The target is a cupin domain-containing protein from Pseudomonadota, shown as what may be a single domain: MQVVKLSYPAPPDRLETLISLTKSSNLRHELGTAFLQKGTRMPDDGKSTHSRHEVSVILEGKLSTTAGGITTILEAGDIVSIPAGEPQFSLVLEDTRLIYVFFDD

The starting binder is a nanobody (VHH) of 116 residues: QVQLVESGGGLVRTGGSLRLSCAASGSVSKFAFVKWYRQAPGLQREWIATIFTNGFANYASSVEGRFTGSRENEETVYLYLNNLEPEDTAVYYCEVTLRYGSGQYWGQGTQVTVSS

Folding the sequences together gives this model.
């Protein structure tokens, strides 16, 4: 059993890895946290794509996320699932704290 | 003042690979995150990748799966360019945000040319 306390990166850092599990080159799993300041766009321009599936839990704040051609306002308590290879971008509307999980599917 | 140096550009054939580097010269300066941009002649500069402090990387859709960013250490970042196509021909720039200090710093760029 592993226990890790929730913590967030300090600006200008945006992401902090908390748990990293690798079973093989095709089974890479990572859980971390993000702190995104109001006014941040991720990525800064265009859209980004990840090779792993993303699941994120919004703990505090608000952001607008566009993925798969759908734009959604995400707030505290929301859970979002974004498939691997799906282009996405986000606009941070309020200082936002979230947990992210990236995993190979 | 911190000065960044991009290197590793050159002439390669279609399907070729290059490794670009972004390194600080002079005193020890810790990178918080590094962004890679490219600019082809007559076009707007295009964001292509961000490498974060924890080693996680975001990629523009146009390069995802072909380009890989990694941190060598707190002062050096690599961008691996694989399966290059003529459309990847551009000057490649790194922009660095330091962990301590202010502002962003840019390098002078490194030319990548991909021939048919």
């Amino acid at each position: 059993m592993q226990v890790v306390k929730l913590s967030y990166p300090a600006p200008p850092d945006r992401l902090e890895t908390l748990i990293s599990l690798t079973k093989s080159s095709n089974l890479r799993h990572e859980l971390g946290t993000a702190f995104l300041q109001k006014g941040t766009r991720m990525p800064d321009d265009g859209k980004s794509t990840h090779s792993r599936h993303e699941v994120s839990v919004i703990l505090e704040g608000k952001l607008s996320t566009t993925a798969g051609g759908i734009t959604t306002i995400l707030e505290a308590g929301d859970i979002v699932s974004i498939p691997a290879g799906e282009p996405q971008f986000s606009l941070v509307l309020e200082d936002t704290r979230l947990i992210y999980v990236f995993f190979d599917d | 003042q911190v000065q960044l140096v991009e290197s590793g550009g050159g002439l390669v054939r279609t399907g070729g690979s290059l490794r670009l580097s972004c390194a600080a010269s002079g005193s020890v300066s810790k990178f918080a995150f590094v962004k890679w941009y490219r600019q082809a002649p007559g076009l707007q500069r295009e964001w292509i990748a961000t490498i974060f402090t924890n080693g996680f990387a975001n990629y523009a859709s146009s390069v995802e799966g072909r380009f890989t960013g990694s941190r060598e250490n707190e002062e050096t970042v690599y961008l691996y360019l694989n399966n290059l196509e003529p459309e990847d021909t551009a000057v490649y720039y790194c922009e660095v945000t330091l962990r301590y200090g202010s502002g962003q710093y840019w390098g002078q760029g490194t030319q990548v040319t991909v021939s048919s």

The site combines loop and strand. On the target it takes in the stretch from Pro12 to Thr17, a second running from Met42 through the acidic Asp44 and Asp45 to Arg52, and nearby strand residues such as Glu30 and Phe102. Numbering is sequential along each chain and follows no antibody scheme. All structures here are model-generated, and all binding effects are predicted from them rather than measured. Each variant is made from the current lead, initially the starting nanobody, and compared with it.

F56R replaces a CDR2 phenylalanine that packs against the target's Leu15, His50 and Phe102. Introduce it and what you get is a steep decline in predicted binding, with no reliable pose for the complex. A charged guanidinium group is probably a poor fit for this largely nonpolar patch.

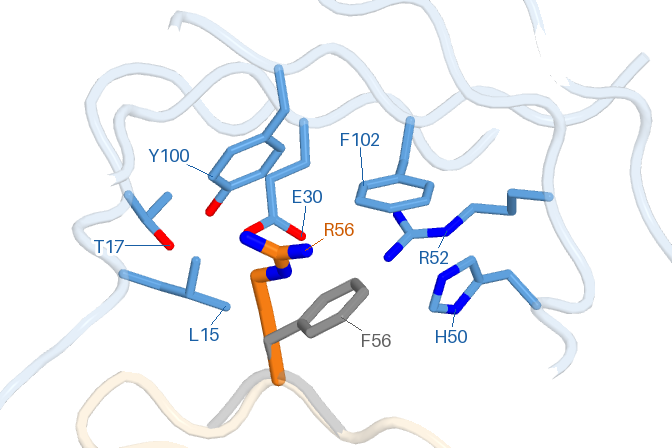
F56R overlaid on the earlier pose near Leu15, His50 and Phe102, with the old side chain gray, the new one orange and target residues blue. Each close-up shows one of several predicted models, with close polar atoms joined by dashes; the discussion ignores those that don't recur across predictions.

F33N changes a CDR1 ring that rests on the target's Pro12 and Arg14. It renders the binder far less potent in the prediction, and the model cannot place it with confidence. Asparagine is short and polar, and likely offers too little surface to the proline ring and the arginine's side chain.

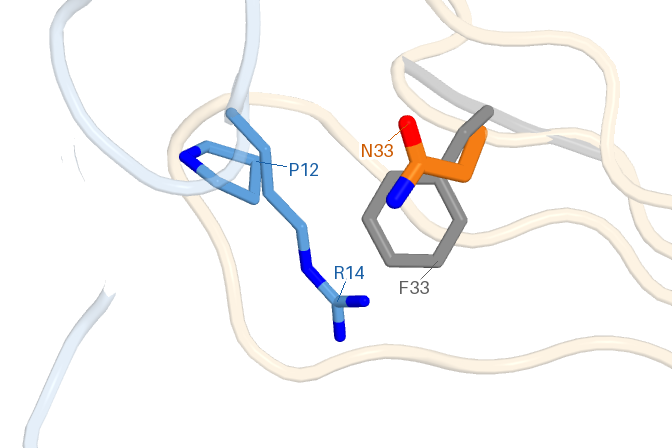
F33N overlaid on the earlier pose, with the target's Pro12 and Arg14.

K35H alters a CDR1 lysine that forms a salt bridge with the target's Asp44 while lying close to the like-charged Arg14. Our model suggests that it severely hinders recognition of the target, and no convincing complex emerges. Histidine is shorter and mostly neutral, so losing the salt bridge plausibly costs more than easing the repulsion saves.

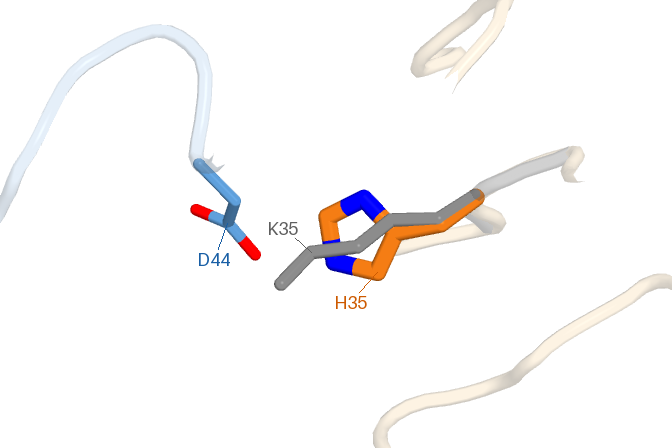
K35H overlaid on the earlier pose, with the target's Asp44.

F56L puts an aliphatic side chain in place of the ring that lies against the target's Leu15, His50 and Phe102. The result is essentially no shift in predicted binding, and the current lead keeps its phenylalanine. Leucine holds on to Leu15 and Phe102, gives up His50 and picks up the target's Glu30 and Tyr100. Read alongside the arginine variant, this suggests that nonpolar bulk matters more here than aromaticity.

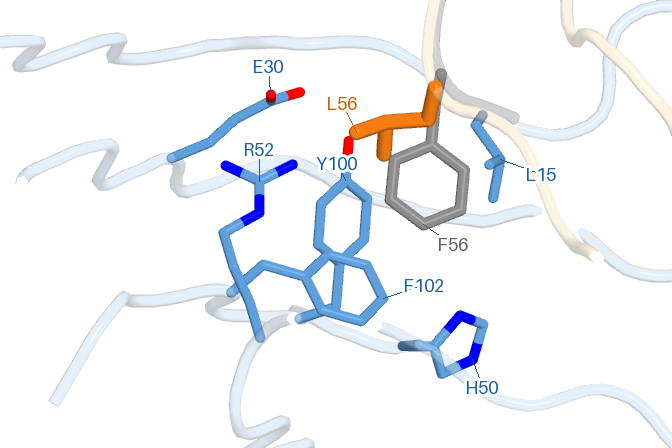
F56L among the target's Leu15, Glu30, His50, Tyr100 and Phe102.

Y59G removes the side chain from a CDR2 residue whose backbone hydrogen-bonds to the backbone of the target's Thr49. The modelled binder becomes much less potent and has no dependable pose. Glycine can make the same bond in principle, so the effect is probably indirect: added flexibility, or the loss of the ring's support within the nanobody, may unsettle this segment.

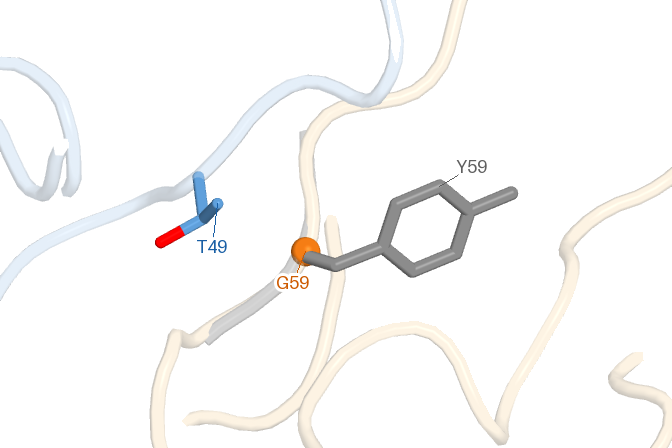
Y59G overlaid on the earlier pose, with the target's Thr49.

K35R keeps the positive charge on the binder residue that pairs with the target's Asp44 and neighbors Arg14. Our model suggests that it badly impairs recognition, leaving the binding mode unresolved. Charge alone is evidently not enough. Since histidine also fares poorly, the position seems to need lysine's particular reach and compact tip, and a broader guanidinium may crowd Arg14.

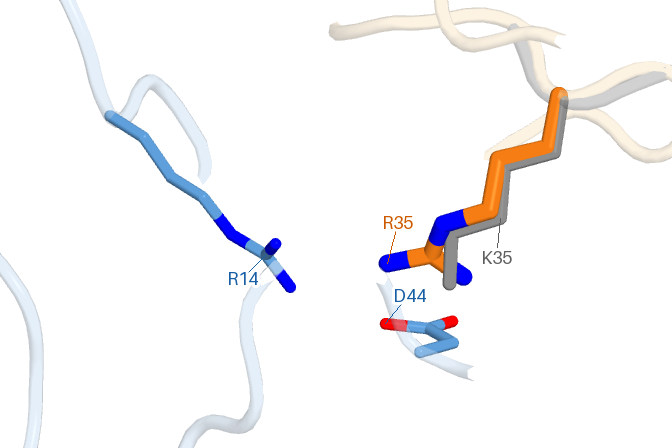
K35R overlaid on the earlier pose, with the target's Arg14 and Asp44.

T97F enlarges a CDR3 threonine that touches the target's Pro12. Introduce it and predicted binding falls sharply, with no trustworthy placement of the nanobody. Aromatic rings often stack well on proline, but there may be no room for one where a small, branched side chain already makes contact.

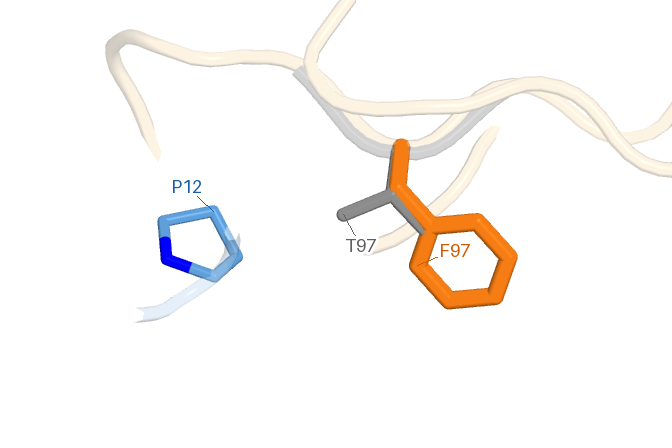
T97F overlaid on the earlier pose, with the target's Pro12.

F52Y adds a hydroxyl to the CDR2 ring that packs on the target's Arg14, Leu15 and Met42. It renders the binder more potent in the prediction, and this variant becomes the current lead. Tyr52 keeps Leu15 and Met42, though not Arg14, and the interface shifts around it. The binder's framework Tyr37 now packs on and hydrogen-bonds to the target's Asp45, and its Glu64 bonds to the backbone of the target's Ser51. The binder's Lys35 is no longer close to Arg14, while its Phe33 and Thr97 ease off Pro12. The hydroxyl has no evident partner, so the gain may come from this reseating.

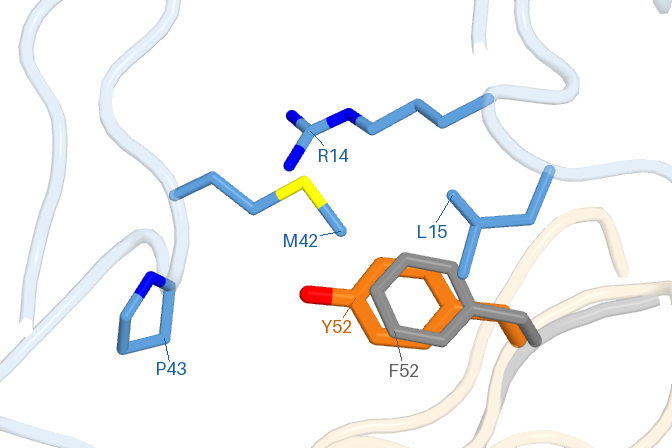
F52Y with the target's Arg14, Leu15, Met42 and Pro43.

Y52S keeps a hydroxyl but drops the ring that covers the target's Leu15 and Met42. Our model suggests that this greatly weakens recognition, and it settles on no credible complex. Phenylalanine and tyrosine both support a pose, so the ring's packing appears to be the basic requirement, with a hydroxyl useful only in addition to it.

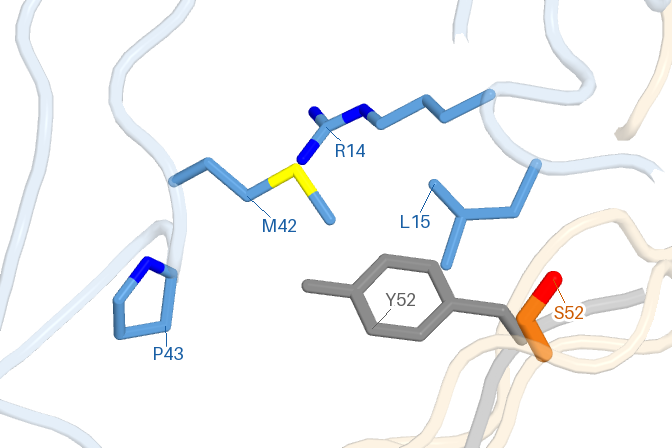
Y52S overlaid on the earlier pose, with the target's Arg14, Leu15, Met42 and Pro43.

R99Y exchanges the CDR3 arginine that forms a salt bridge with the target's Asp13. What you get is a large decline in computed binding and an uncertain pose. Tyrosine can donate a hydrogen bond but cannot balance the aspartate's charge, which suggests that the ion pair anchors CDR3 to this loop.

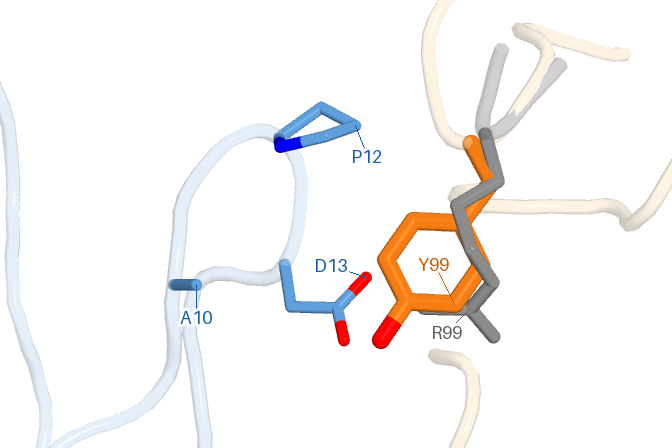
R99Y overlaid on the earlier pose, with the target's Ala10, Pro12 and Asp13.

F33W enlarges a binder ring that, in the current lead, only brushes the target's Pro12, Arg14 and Asp44. It is predicted to leave the binder far less potent, with no well-defined docking. Light contact need not mean spare room: the indole may be too large for a space where asparagine seems too small or too polar.

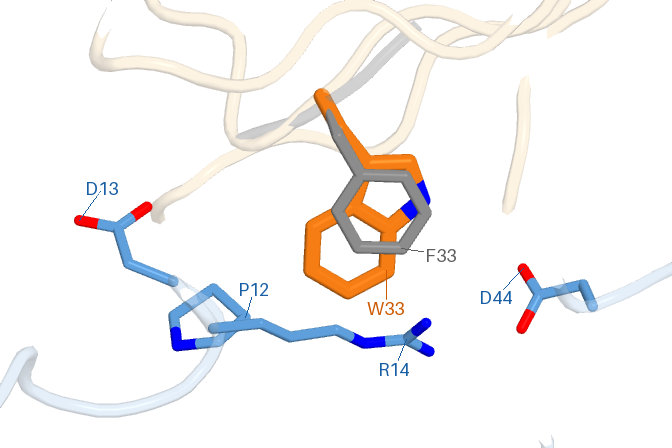
F33W with the target's Pro12, Asp13, Arg14 and Asp44.

L98Y changes a CDR3 leucine that grazes the target's Pro12. Our model suggests that it hinders recognition, so the leucine stays. Tyrosine comes no closer to a useful contact with Pro12, and elsewhere the binder's Tyr37 stops packing on the target's Asp45. The local contacts do not explain the decline, although a change in how CDR3 sits is possible.

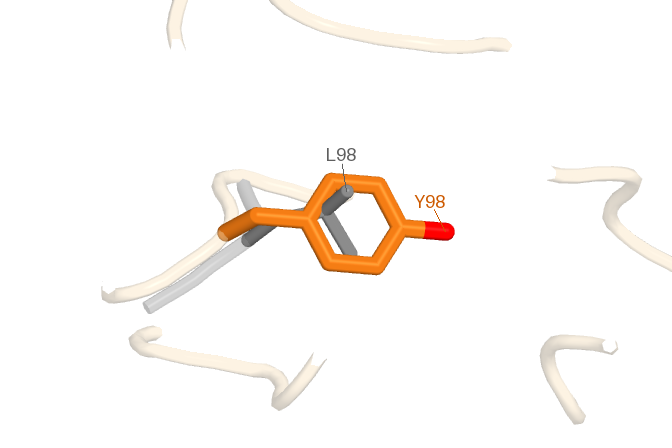
L98Y, with no target residue near enough to be drawn.

F56R is now made in the Tyr52 background, where the binder's Phe56 still packs on the target's Leu15, His50 and Phe102. Introduce it and predicted binding again drops steeply, without a reliable pose. The target's Glu30 is nearby, but it apparently cannot compensate for putting a charge where a nonpolar side chain sits.

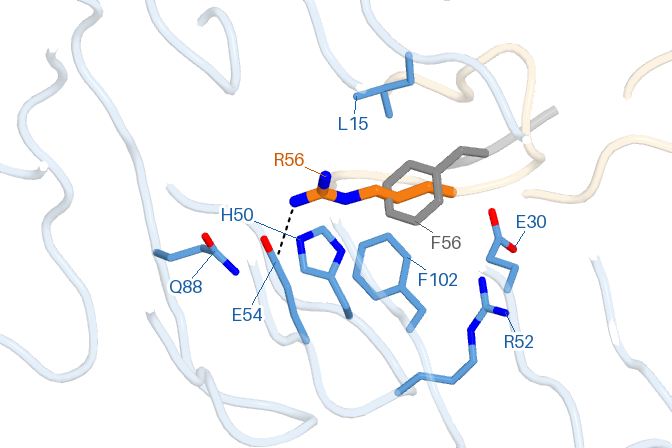
F56R with nearby target residues, including Leu15, Glu30, His50, Arg52 and Phe102.

T53R replaces a CDR2 threonine that packs against and hydrogen-bonds to the target's Asp13. It renders the binder more potent in the model and is carried forward in the current lead. Arg53 itself makes only glancing contact with Asp13. Elsewhere, the binder's Arg99 gains packing on Asp13 and its Asn58 on the target's His50, while Tyr37 loses its packing on Asp45. Extra positive charge near the aspartate may help, but no new salt bridge appears, and the benefit could be indirect.

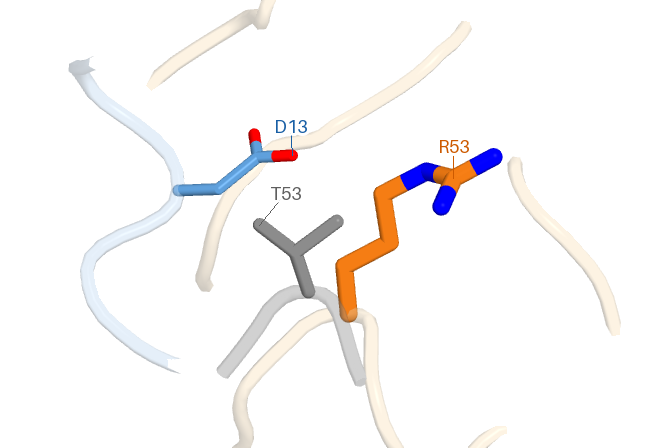
T53R beside the target's Asp13.

N54S shortens a CDR2 asparagine that packs on the target's Leu15 and hydrogen-bonds to its Thr17 and Tyr100. Our model suggests that this enhances recognition, and the variant takes over as the current lead. Ser54 gives up those interactions and lies against the target's Glu16 instead. The contacts alone do not account for the gain; a smaller residue may let the CDR2 turn sit more comfortably against the strand.

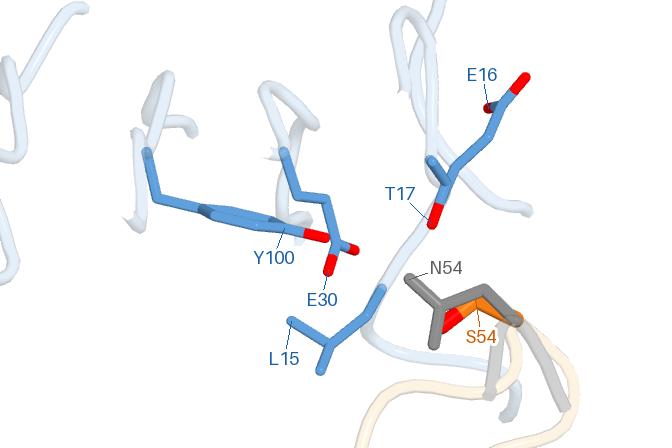
N54S with the target's Leu15, Glu16, Thr17, Glu30 and Tyr100.

F33L puts leucine in place of the binder ring that now packs on the target's Arg14. The result is a decline in predicted binding, and the phenylalanine is retained. Leucine still reaches Arg14, and the binder's Arg53 and Thr97 gain packing on Asp13 and Pro12 respectively. However, its Lys35 is again close to the like-charged Arg14, Ser54 leaves Glu16, and Glu64 loses its hold on Ser51. Taken with asparagine and tryptophan, this suggests that a flat ring of phenylalanine's size best maintains the seating of the interface.

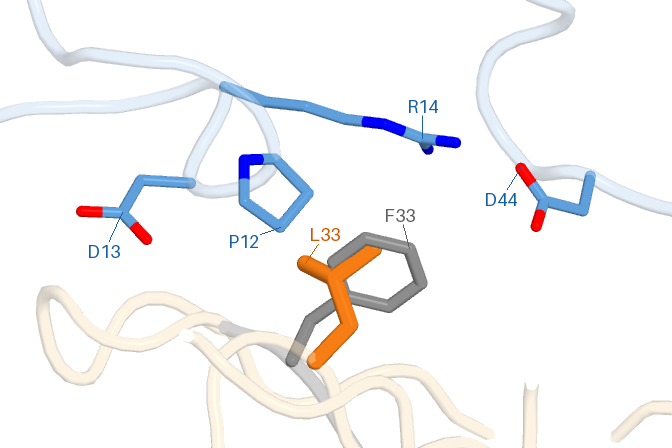
F33L with the target's Pro12, Asp13, Arg14 and Asp44.

The best design overall carries F52Y/T53R/N54S, all in CDR2. Its predicted binding is far better than that of the starting nanobody, though the modelled interface is only moderately confident. Its sequence is: QVQLVESGGGLVRTGGSLRLSCAASGSVSKFAFVKWYRQAPGLQREWIATIYRSGFANYASSVEGRFTGSRENEETVYLYLNNLEPEDTAVYYCEVTLRYGSGQYWGQGTQVTVSS

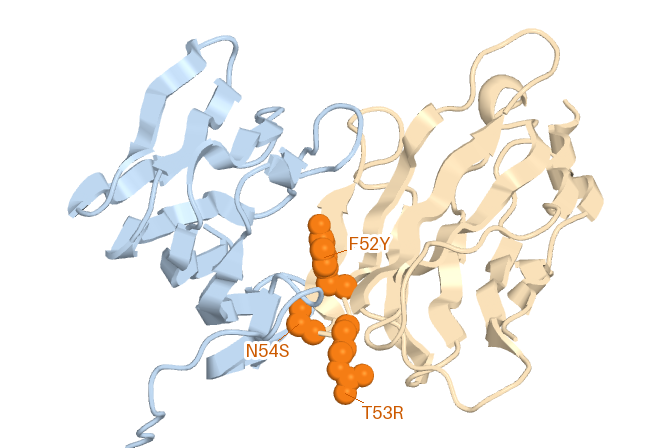
The whole final complex, with the target pale blue, the binder pale orange and the side chains that differ from the start as orange spheres.

For this target, the predictions favor a nonpolar center flanked by charge pairs. Binder position 52 needs an aromatic ring, preferably tyrosine, over the target's Leu15 and Met42. Position 56 takes phenylalanine or leucine against Leu15 and Phe102, and position 33 does best with phenylalanine beside Arg14. On the flanks, the model prefers the binder's Lys35 paired with the target's Asp44 and its Arg99 paired with Asp13. Arginine at 53 and a small serine at 54 are also favored, for less certain reasons.

The binder's Tyr59 is worth keeping where its backbone meets the target's Thr49. Framework residues Tyr37, Trp47, Ser61 and Glu64 also contact the target's loop from Pro43 to Ser51 in the final model, although no variant tests them. The predictions argue against arginine at binder position 56, serine at 52, glycine at 59, histidine or arginine at 35, tyrosine at 99, and asparagine, leucine or tryptophan at 33. They also discourage adding aromatic bulk at 97 or 98, near the target's Pro12.